The target was a Colicin D immunity protein domain-containing protein from Pasteurellaceae, possibly a single domain of it.

Target sequence: MTELLKLAIDFHNKKISVNEFQELYLDKWNGGTKGATQDEQNKEISIYYATECYNPNGIYLHNGEIDEVQLRKEIAEHLRELKLVD

Starting antibody Fv, numbered sequentially along each chain: VH: EVQLVQSGAEVKKPGASVKVSCKASGYTFTDYMIYWVRQAPGQGLEWIGEIYINTDLTNFNEKFKSRATLTVDTSTSTAYLELSSLRSEDTAVYYCARNNRRFYWGQGTLVTVSS VL: DIQMTQSPSSLSASVGDRVTITCKASQNVRRLLAWFQQKPGKAPKGLIRSATTLLSGVPSRFSGSGSGTDFTLTISSLQPEDFATYYCQQRSIESLTFGQGTKVEIK

Modelled complex:
């Protein structure tokens, strides 16, 4: 389990705020994580792109932008597929 | 300071291969993927492919998939693009870049394919 | 493949003009769109990521807007150093595609 997936699990478990998660994840991710399996890397990439689409100001939520509810749903699905959360 | 420094200009004949290097400094090389873009004279930018260094996963523009090879040497923090079966339309400036939050580009490598 | 179409292909403008360049994606790219500036003989330089986020060191006269399929780069008051070619770029997991470019020339 990678450091980025640990960060995503902490966000899923509400140990960090969505804005804190976005800043940390986008800052850390940019080329894969050492020791990641292919499935883990694919999910890290999917989480990165979903996190980049998060808009903290929901009143500007246009086509292709997502709010916190949608971001949590997408991240939870990715973590569940890796069997890291229920 | 992040830098990507590419190998020098190359002149090749049709049918040959070329290997362009991209040496990275100023950051942890294995933490970021490298992608390659080319630009023919007077034309726009064209993505060739990318390599995720820690996993060796690659992703290519279908146009180049059969002729392009992306590799890395982590001991020298260097990425390589090899393009085989060169044709005159492969004449271009080839760029390496580090993607996403910040965009860092190499200075470009002119590859000229002429008989 | 996702195709990116820029409009116009070229334009002539004067210093001080407001310049607007559009980029249209063939399918929804959410906000995974960047804008680049390129001067002759130079590598591209990043201006904007995530459709609207101005990169560090880029003058505030540059702004980006849009999401989904329709995106805009605006230069609020064109400066002499802004005469260049501008490219939009989309990023998906499986592809990276540039628009064909927009050349901004002095009038």
């Amino acid at each position: 389990m990678t450091e980025l997936l640990k960060l995503a699990i902490d966000f899923h478990n509400k140990k960090i705020s969505v804005n804190e998660f976005q800043e940390l994840y986008l800052d850390k991710w940019n080329g894969g994580t050492k020791g990641a399996t292919q499935d883990e890397q694919n999910k890290e990439i999917s989480i990165y792109y979903a996190t980049e689409c998060y808009n903290p100001n929901g009143i500007y939520l246009h086509n292709g932008e997502i709010d916190e509810v949608q971001l949590r749903k997408e991240i939870a699905e990715h973590l569940r597929e890796l069997k890291l959360v229920d | 300071e992040v830098q990507l420094v590419q190998s020098g200009a190359e002149v090749k004949k049709p049918g040959a291969s070329v290997k362009v290097s991209c040496k990275a400094s100023g950051y942890t090389f294995t933490d970021y993927m490298i992608y390659w873009v080319r630009q023919a004279p007077g034309q726009g930018l064209e993505w060739i492919g990318e390599i995720y260094i820690n996993t060796d996963l690659t992703n290519f523009n279908e146009k180049f998939k059969s002729r392009a090879t992306l590799t890395v040497d982590t001991s020298t923090s260097t990425a390589y693009l090899e393009l085989s079966s060169l044709r005159s339309e492969d004449t271009a400036v080839y760029y390496c870049a580090r993607n996403n939050r910040r965009f860092y580009w190499g200075q470009g490598t002119l590859v000229t394919v002429s008989s | 493949d996702i195709q990116m179409t820029q409009s116009p292909s070229s334009l002539s403008a004067s210093v001080g003009d407001r310049v607007t360049i559009t980029c249209k994606a063939s399918q929804n790219v959410r906000r995974l769109l960047a804008w680049f500036q390129q001067k002759p003989g130079k590598a591209p330089k990043g201006l904007i990521r995530s459709a609207t986020t101005l990169l560090s060191g880029v003058p505030s006269r540059f702004s980006g807007s849009g999401s989904g399929t329709d995106f805009t780069l605006t230069i609020s008051s064109l400066q002499p150093e802004d005469f260049a070619t501008y490219y939009c770029q989309q990023r998906s997991i499986e592809s990276l595609t540039f628009g064909q470019g927009t050349k901004v020339e002095i009038k």

All structures and binding effects described here were computed, and none was measured.

## Variant 1: position 101

Heavy-chain arginine 101, which lay in CDR-H3 against the target's helical Leu26, was changed to methionine. For this variant, binding was expected to be weaker than that of the starting design, which remained the baseline. No reliable pose emerged, so the cost of removing the charge could not be traced to a particular contact.

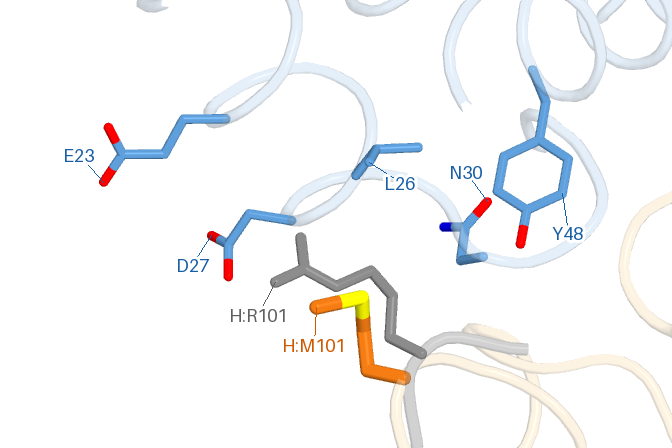
Heavy-chain arginine 101 (old side chain, gray) to methionine (new, orange), with target residues (blue) including Leu26 and Asp27. These views use one predicted model apiece and draw its polar contacts as dashes; the text goes by what most predictions agree on, which may be fewer bonds.

## Variant 2: positions 32 and 54

Heavy-chain tyrosine 32 to serine, heavy-chain asparagine 54 to tryptophan and light-chain leucine 32 to proline were introduced together. On the target, Tyr32 had touched Asn30, Asn54 had hydrogen-bonded to the Gly32 backbone and contacted Thr33 and Lys34, and Leu32 had rested on Tyr49, Glu52 and Cys53. The model suggested much higher affinity, and all three edits entered the baseline.

Serine and proline kept their predecessors' partners. Tryptophan lay along the target loop from Thr33 to Ala36, hydrogen-bonding to the Ala36 backbone. Heavy-chain Thr30 and Asp31 now engaged target Lys34, and heavy-chain Arg98 reached target Asn30, while contacts with the target's Gln38 and Gln41 diminished. Broader coverage of the loop may have helped, but this variant could not apportion the credit.

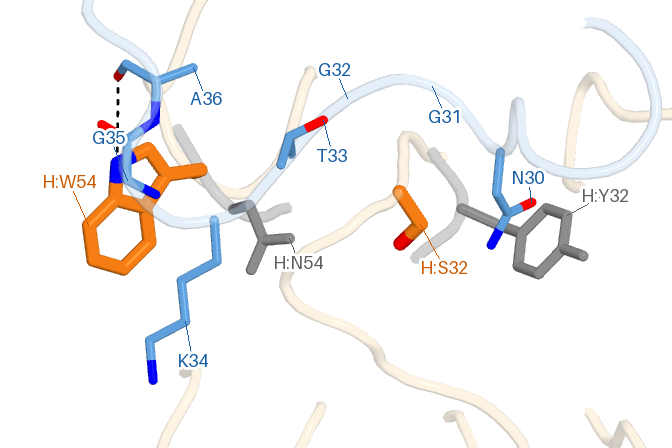
Heavy-chain asparagine 54 to tryptophan and tyrosine 32 to serine, with target residues Asn30 to Ala36.

## Variant 3: position 31

Heavy-chain aspartate 31, in CDR-H1, was changed to threonine. It had hydrogen-bonded to the backbone of target Lys34. The model indicated a weaker interface, and the baseline was kept. Threonine touched the target's Thr33 and Lys34 and formed a backbone bond with Gly32, but heavy-chain Ser32 and Met33 lost their contacts with target Asn30. The edit appeared to disturb the fit between the two loops.

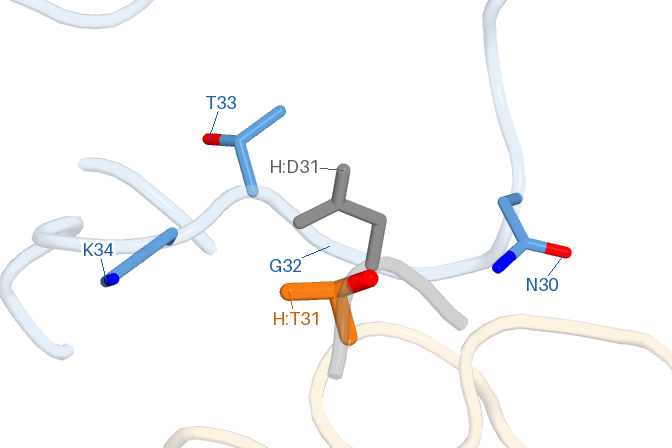
Heavy-chain aspartate 31 to threonine, with target Asn30, Gly32, Thr33 and Lys34.

## Variant 4: position 52

Heavy-chain tyrosine 52 to valine replaced a CDR-H2 ring that bridged the target's loop residues Trp29 and Gly31 and its helical Gln41 and Ile45. Binding was expected to be weaker than the baseline's, and the edit was dropped. Of these partners, valine retained only Gln41. It was probably too short to span loop and helix, and new contacts from heavy-chain Thr30 and Leu57 did not compensate.

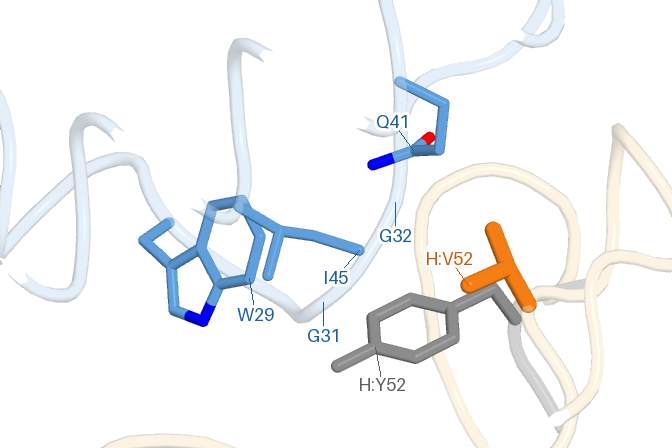
Heavy-chain tyrosine 52 to valine, with target residues including Trp29, Gly31, Gln41 and Ile45.

## Variant 5: position 30

Heavy-chain threonine 30, which rested against target Lys34 from CDR-H1, was changed to phenylalanine. The model suggested lower affinity than before, so threonine stayed. The ring touched the same lysine without finding another partner, and heavy-chain Asn100 lost its packing against target Asn30. The extra bulk apparently offered nothing, although the contacts explained the loss only in part.

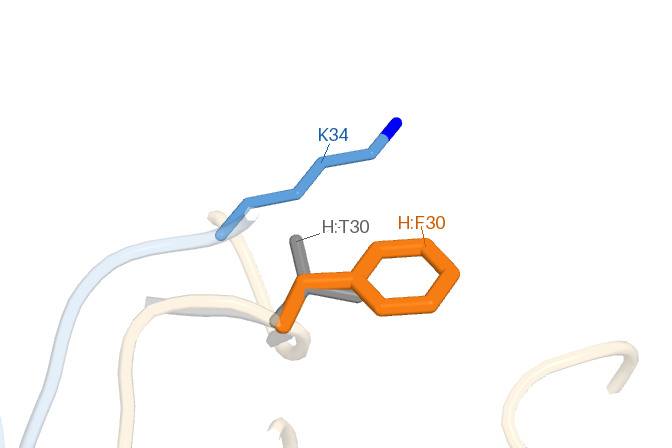
Heavy-chain threonine 30 to phenylalanine, with target Lys34.

## Variant 6: position 30

Light-chain arginine 30, in CDR-L1, was changed to tryptophan. It had contacted the target's Cys53 and Gly64, hydrogen-bonding to the latter's backbone. The model indicated a greatly weakened interface, and the edit was discarded. The complex could not be placed with confidence. A rigid, neutral ring may have been a poor substitute for a flexible cation near the target's acidic Glu65 and Glu74.

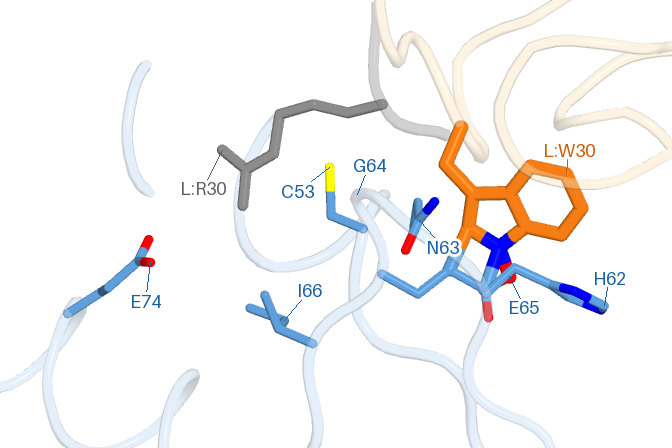
Light-chain arginine 30 to tryptophan, with target residues including Cys53, Gly64, Glu65 and Glu74.

## Variant 7: position 52

Heavy-chain tyrosine 52 to aspartate altered the side chain lying across the target's Trp29, Gly31, Gln41 and Ile45. For this variant, binding was expected to be far weaker, and the baseline stood. No dependable pose was obtained. Aspartate presumably lacked the necessary reach, as valine had, while also bringing a charge into partly nonpolar surroundings.

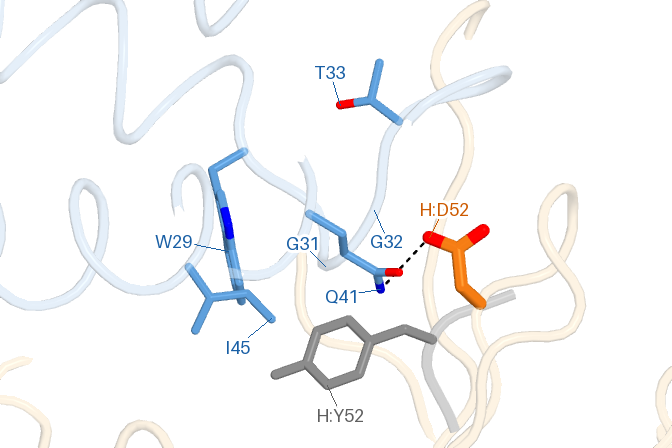
Heavy-chain tyrosine 52 to aspartate, with target residues including Trp29, Gly31, Gln41 and Ile45.

## Variant 8: position 31

Heavy-chain aspartate 31, hydrogen-bonded to the target's Lys34 backbone, was changed to valine. The model suggested much lower affinity, and aspartate was retained. Valine met the target's Gly32, Thr33 and Lys34 as threonine had, while heavy-chain Thr30, Tyr52 and Asn100 each lost packing. Both substitutes branch close to the backbone and lack a carboxylate, and the wholly nonpolar valine seemed to suit this polar loop even less.

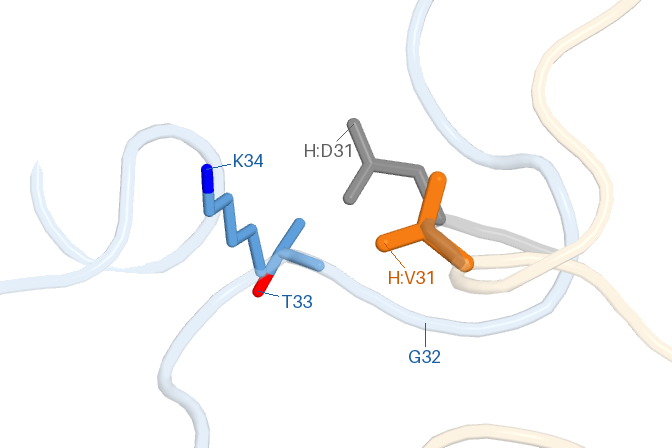
Heavy-chain aspartate 31 to valine, with target Gly32, Thr33 and Lys34.

## Variant 9: position 101

Heavy-chain arginine 101 to methionine was tested on the current baseline, where the arginine formed a salt bridge with target Asp27. The model indicated a stronger interface, and the variant became the baseline.

Methionine settled against the target's Leu26 and Tyr48, and heavy-chain Thr30 gained a backbone bond with target Lys34. A flexible, nonpolar side chain plausibly suited this hydrophobic patch well enough to outweigh the lost salt bridge. Because the same edit had fared worse in the starting design, its benefit appeared to depend on one or more of the edits from variant 2.

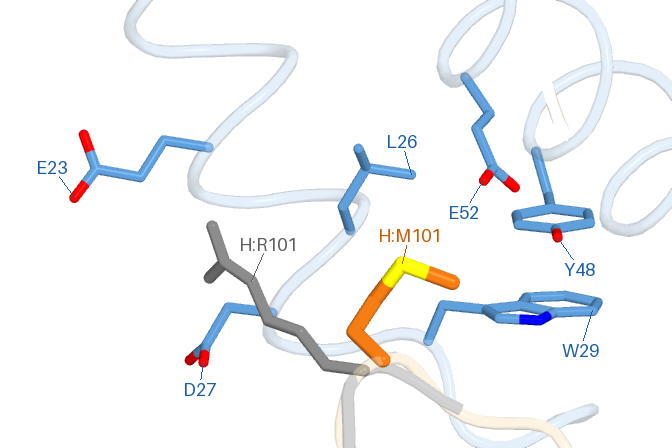
Heavy-chain arginine 101 to methionine, with target residues including Leu26, Asp27 and Tyr48.

## Variant 10: position 32

Heavy-chain serine 32, the CDR-H1 residue against target Asn30, was changed to asparagine. Binding was expected to be much weaker than the baseline's, so the edit was abandoned. The pose was too uncertain to interpret. Size alone was an unconvincing explanation, since tyrosine had occupied this position in the starting design, though the space or hydrogen-bonding geometry may since have changed.

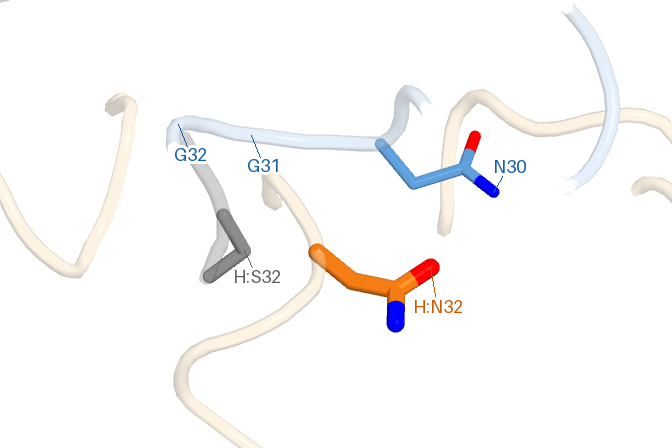
Heavy-chain serine 32 to asparagine, with target Asn30, Gly31 and Gly32.

## Variant 11: positions 31, 52 and 93

Heavy-chain aspartate 31 to glutamine and tyrosine 52 to leucine were combined with light-chain isoleucine 93 to serine. On the target, Asp31 had bonded to the Lys34 backbone, Tyr52 had spanned Trp29, Gly31, Gln41 and Ile45, and Ile93, in CDR-L3, had covered Ile45 and Tyr49. The model suggested far lower affinity, and none of the edits was kept. No trustworthy pose resulted. Both heavy-chain positions had already proved sensitive, and serine offered little nonpolar surface to the helix, so any of the edits could have contributed.

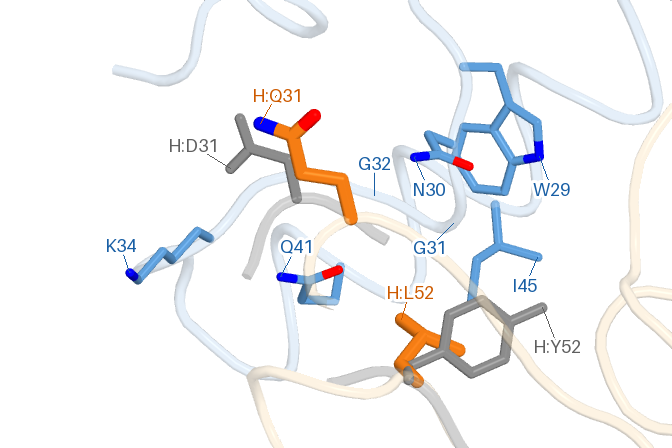
Heavy-chain tyrosine 52 to leucine and aspartate 31 to glutamine, with target residues including Trp29, Lys34, Gln41 and Ile45.

## Variant 12: positions 52, 92 and 98

This variant joined heavy-chain tyrosine 52 to phenylalanine, heavy-chain arginine 98 to phenylalanine and light-chain serine 92 to asparagine. On the target, Tyr52 had bridged loop and helix, Arg98 had hydrogen-bonded to Asn30 from CDR-H3, and Ser92 had grazed Tyr49. The model indicated a weaker interface, leaving the baseline unchanged.

Phe52 preserved the tyrosine's contacts, Asn92 remained marginal, and Phe98 touched target Asn30 without a hydrogen bond. These modest differences did not identify the edit responsible.

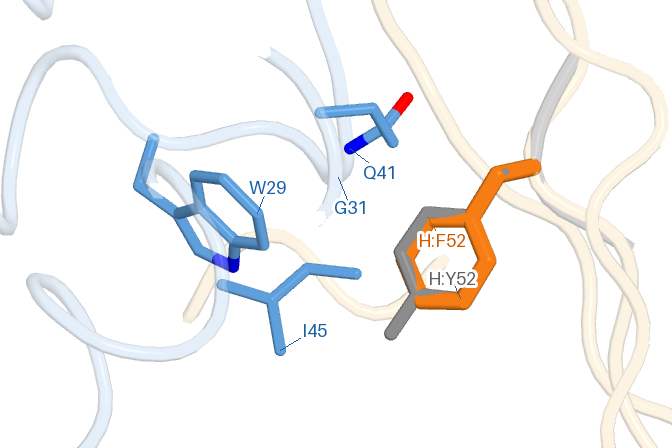
Heavy-chain tyrosine 52 to phenylalanine, with target Trp29, Gly31, Gln41 and Ile45.

## Variant 13: positions 31, 32 and 102

Heavy-chain serine 32 to threonine and arginine 102 to asparagine accompanied light-chain arginine 31 to phenylalanine. Ser32 had touched target Asn30, and Arg102 had formed a salt bridge with target Asp27. Arg31 had contacted the target's Cys53, bonded to its Glu52 and Tyr54 backbones and paired with its Glu65. Binding was expected to be far weaker, and the baseline was retained. The model found no convincing pose. Removing positive charges opposite acidic residues was a plausible cause, but the edits were not separated.

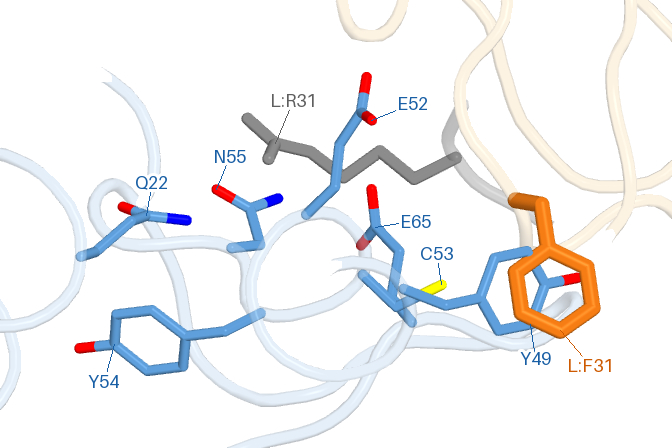
Light-chain arginine 31 to phenylalanine, with the variant laid onto the earlier design's pose, near target Glu52, Cys53, Tyr54 and Glu65.

## Variant 14: position 54

Heavy-chain tryptophan 54 to asparagine restored the starting residue in CDR-H2. The tryptophan had covered the target's Lys34, Gly35 and Ala36 and bonded to the Ala36 backbone. The model suggested much lower affinity, so tryptophan stayed. Although no reliable pose remained, this single edit isolated the importance of Trp54 in the baseline. Its broad ring probably suited a stretch where small side chains leave the target's backbone accessible.

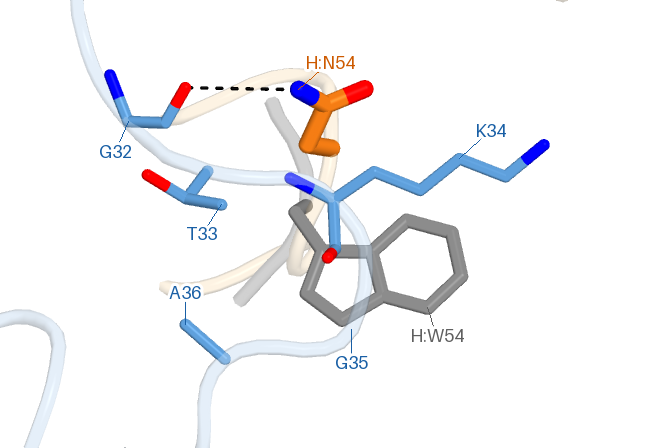
Heavy-chain tryptophan 54 to asparagine, with target residues Gly32 to Ala36.

## Variant 15: positions 31, 52 and 98

The heavy-chain edits aspartate 31 to leucine, tyrosine 52 to glutamine and arginine 98 to lysine were made together. Asp31 and Arg98 had hydrogen-bonded to the target's Lys34 backbone and Asn30, respectively, while Tyr52 had bridged its loop and helix. The model indicated a much weaker interface, and the edits were set aside. The binding mode was unresolved. The outcome agreed with earlier losses at positions 31 and 52 and revealed little about lysine itself.

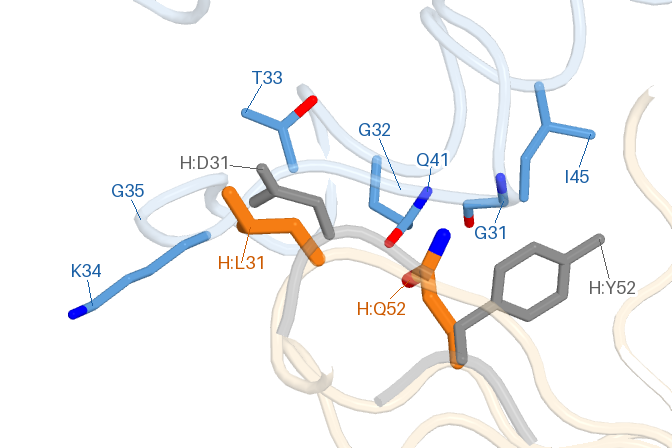
Heavy-chain aspartate 31 to leucine and tyrosine 52 to glutamine, with the variant laid onto the earlier design's pose, near target Gly31, Lys34, Gln41 and Ile45.

## Variant 16: position 31

Heavy-chain aspartate 31 to valine was tested with Met101 present, the aspartate still bonding to the target's Lys34 backbone. Binding was expected to be far weaker than the baseline's, and the edit was not adopted. Valine made no persistent target contact. Heavy-chain Ser32 gained contacts with the target's Gly31 and Gly32, but heavy-chain Thr30 lost target Lys34 and heavy-chain Trp54 lost target Gly35. Aspartate thus seemed to help hold its neighbours in register with the loop.

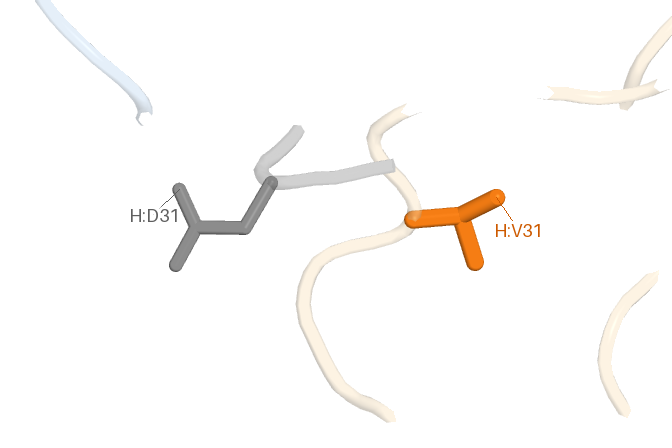
Heavy-chain aspartate 31 to valine, with the old binder laid onto the new pose and no target residue close enough to be drawn.

## Variant 17: position 98

Heavy-chain arginine 98, which touched and hydrogen-bonded to target Asn30, was changed to leucine. The model suggested higher affinity than before, and the variant became the baseline.

Leucine only brushed target Asn30, but heavy-chain Arg102 gained a bond to the target's Asp27 backbone, and light-chain Arg31 packed against target Tyr54. The benefit was therefore probably indirect, with a compact, neutral residue letting the binder settle differently. Phenylalanine and lysine had been tested here only alongside other edits, which prevented a fair comparison.

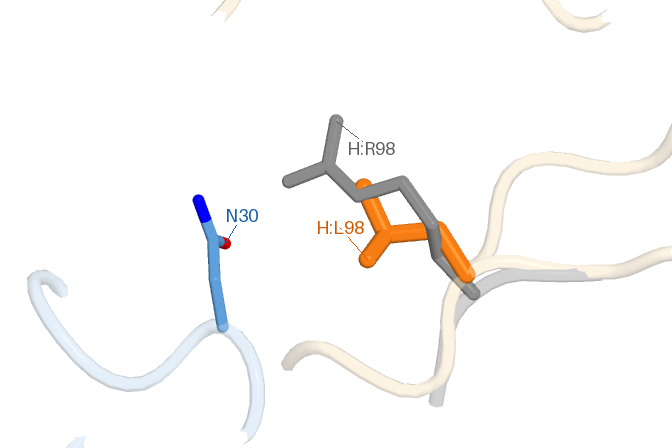
Heavy-chain arginine 98 to leucine, with target Asn30.

## Variant 18: position 31

Light-chain arginine 31, in CDR-L1, was changed to asparagine. It had lain against the target's Glu52, Cys53, Tyr54 and Glu65, bonding to the Glu52 and Tyr54 backbones. The model indicated a greatly weakened interface, and arginine was kept. Asparagine touched only target Tyr49, while light-chain Arg30 lost its hold on the target's Tyr49 and Gly64 and paired with its Glu74. A short, neutral side chain probably could not replace arginine's reach and charge in this acidic region.

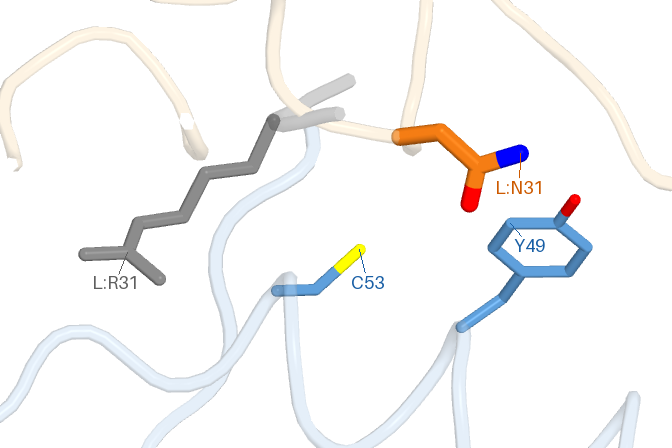
Light-chain arginine 31 to asparagine, with the old binder laid onto the new pose, near target Tyr49 and Cys53.

## The resulting design and the target's preferences

Variant 17 was the best design overall, with a confidently modelled interface and predicted binding far stronger than at the start. It carried heavy-chain Ser32, Trp54, Leu98 and Met101, together with light-chain Pro32.

Its sequence was: VH: EVQLVQSGAEVKKPGASVKVSCKASGYTFTDSMIYWVRQAPGQGLEWIGEIYIWTDLTNFNEKFKSRATLTVDTSTSTAYLELSSLRSEDTAVYYCALNNMRFYWGQGTLVTVSS VL: DIQMTQSPSSLSASVGDRVTITCKASQNVRRPLAWFQQKPGKAPKGLIRSATTLLSGVPSRFSGSGSGTDFTLTISSLQPEDFATYYCQQRSIESLTFGQGTKVEIK

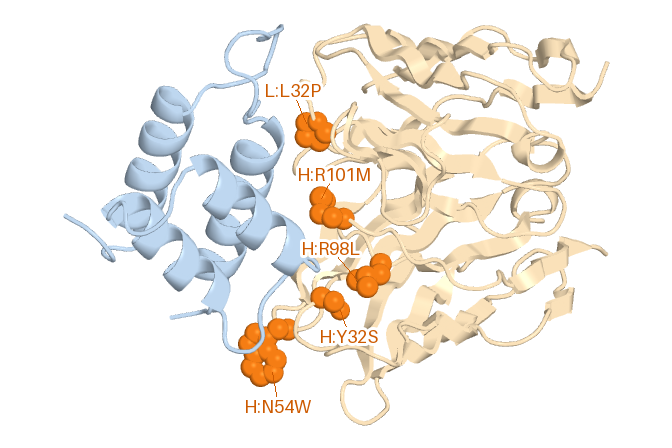
The whole final complex, with the target pale blue, the binder pale orange and side chains that differ from the start as orange spheres.

Along the target loop from Trp29 to Ala36, the predictions favored backbone hydrogen bonds combined with aromatic cover. Heavy-chain Trp54 supplied a broad ring over the loop, and Tyr52 linked the loop to the neighbouring helix. Small polar residues suited heavy-chain positions 30 to 32, particularly Asp31, while Met33 and Asn100 hydrogen-bonded to target Asn30.

On the target's helices, the predictions favored nonpolar packing. Heavy-chain Met101 met the target's Leu26 and Tyr48, though it helped only after the edits of variant 2. Light-chain Pro32 and Ile93 flanked target Tyr49, but neither was tested alone. Positive charge was favored near the target's Glu52 and Glu65, where light-chain Arg30 and Arg31 offered long side chains able to bond to backbone. Heavy-chain Arg102 similarly paired with target Asp27, whereas leucine was preferred to arginine at heavy-chain position 98.

The predictions argued against shortening or charging heavy-chain Tyr52, shrinking Trp54, replacing Asp31 with a branched residue, or placing phenylalanine at heavy-chain position 30 or asparagine at 32. They likewise disfavored giving up either CDR-L1 arginine for the neutral residues tested.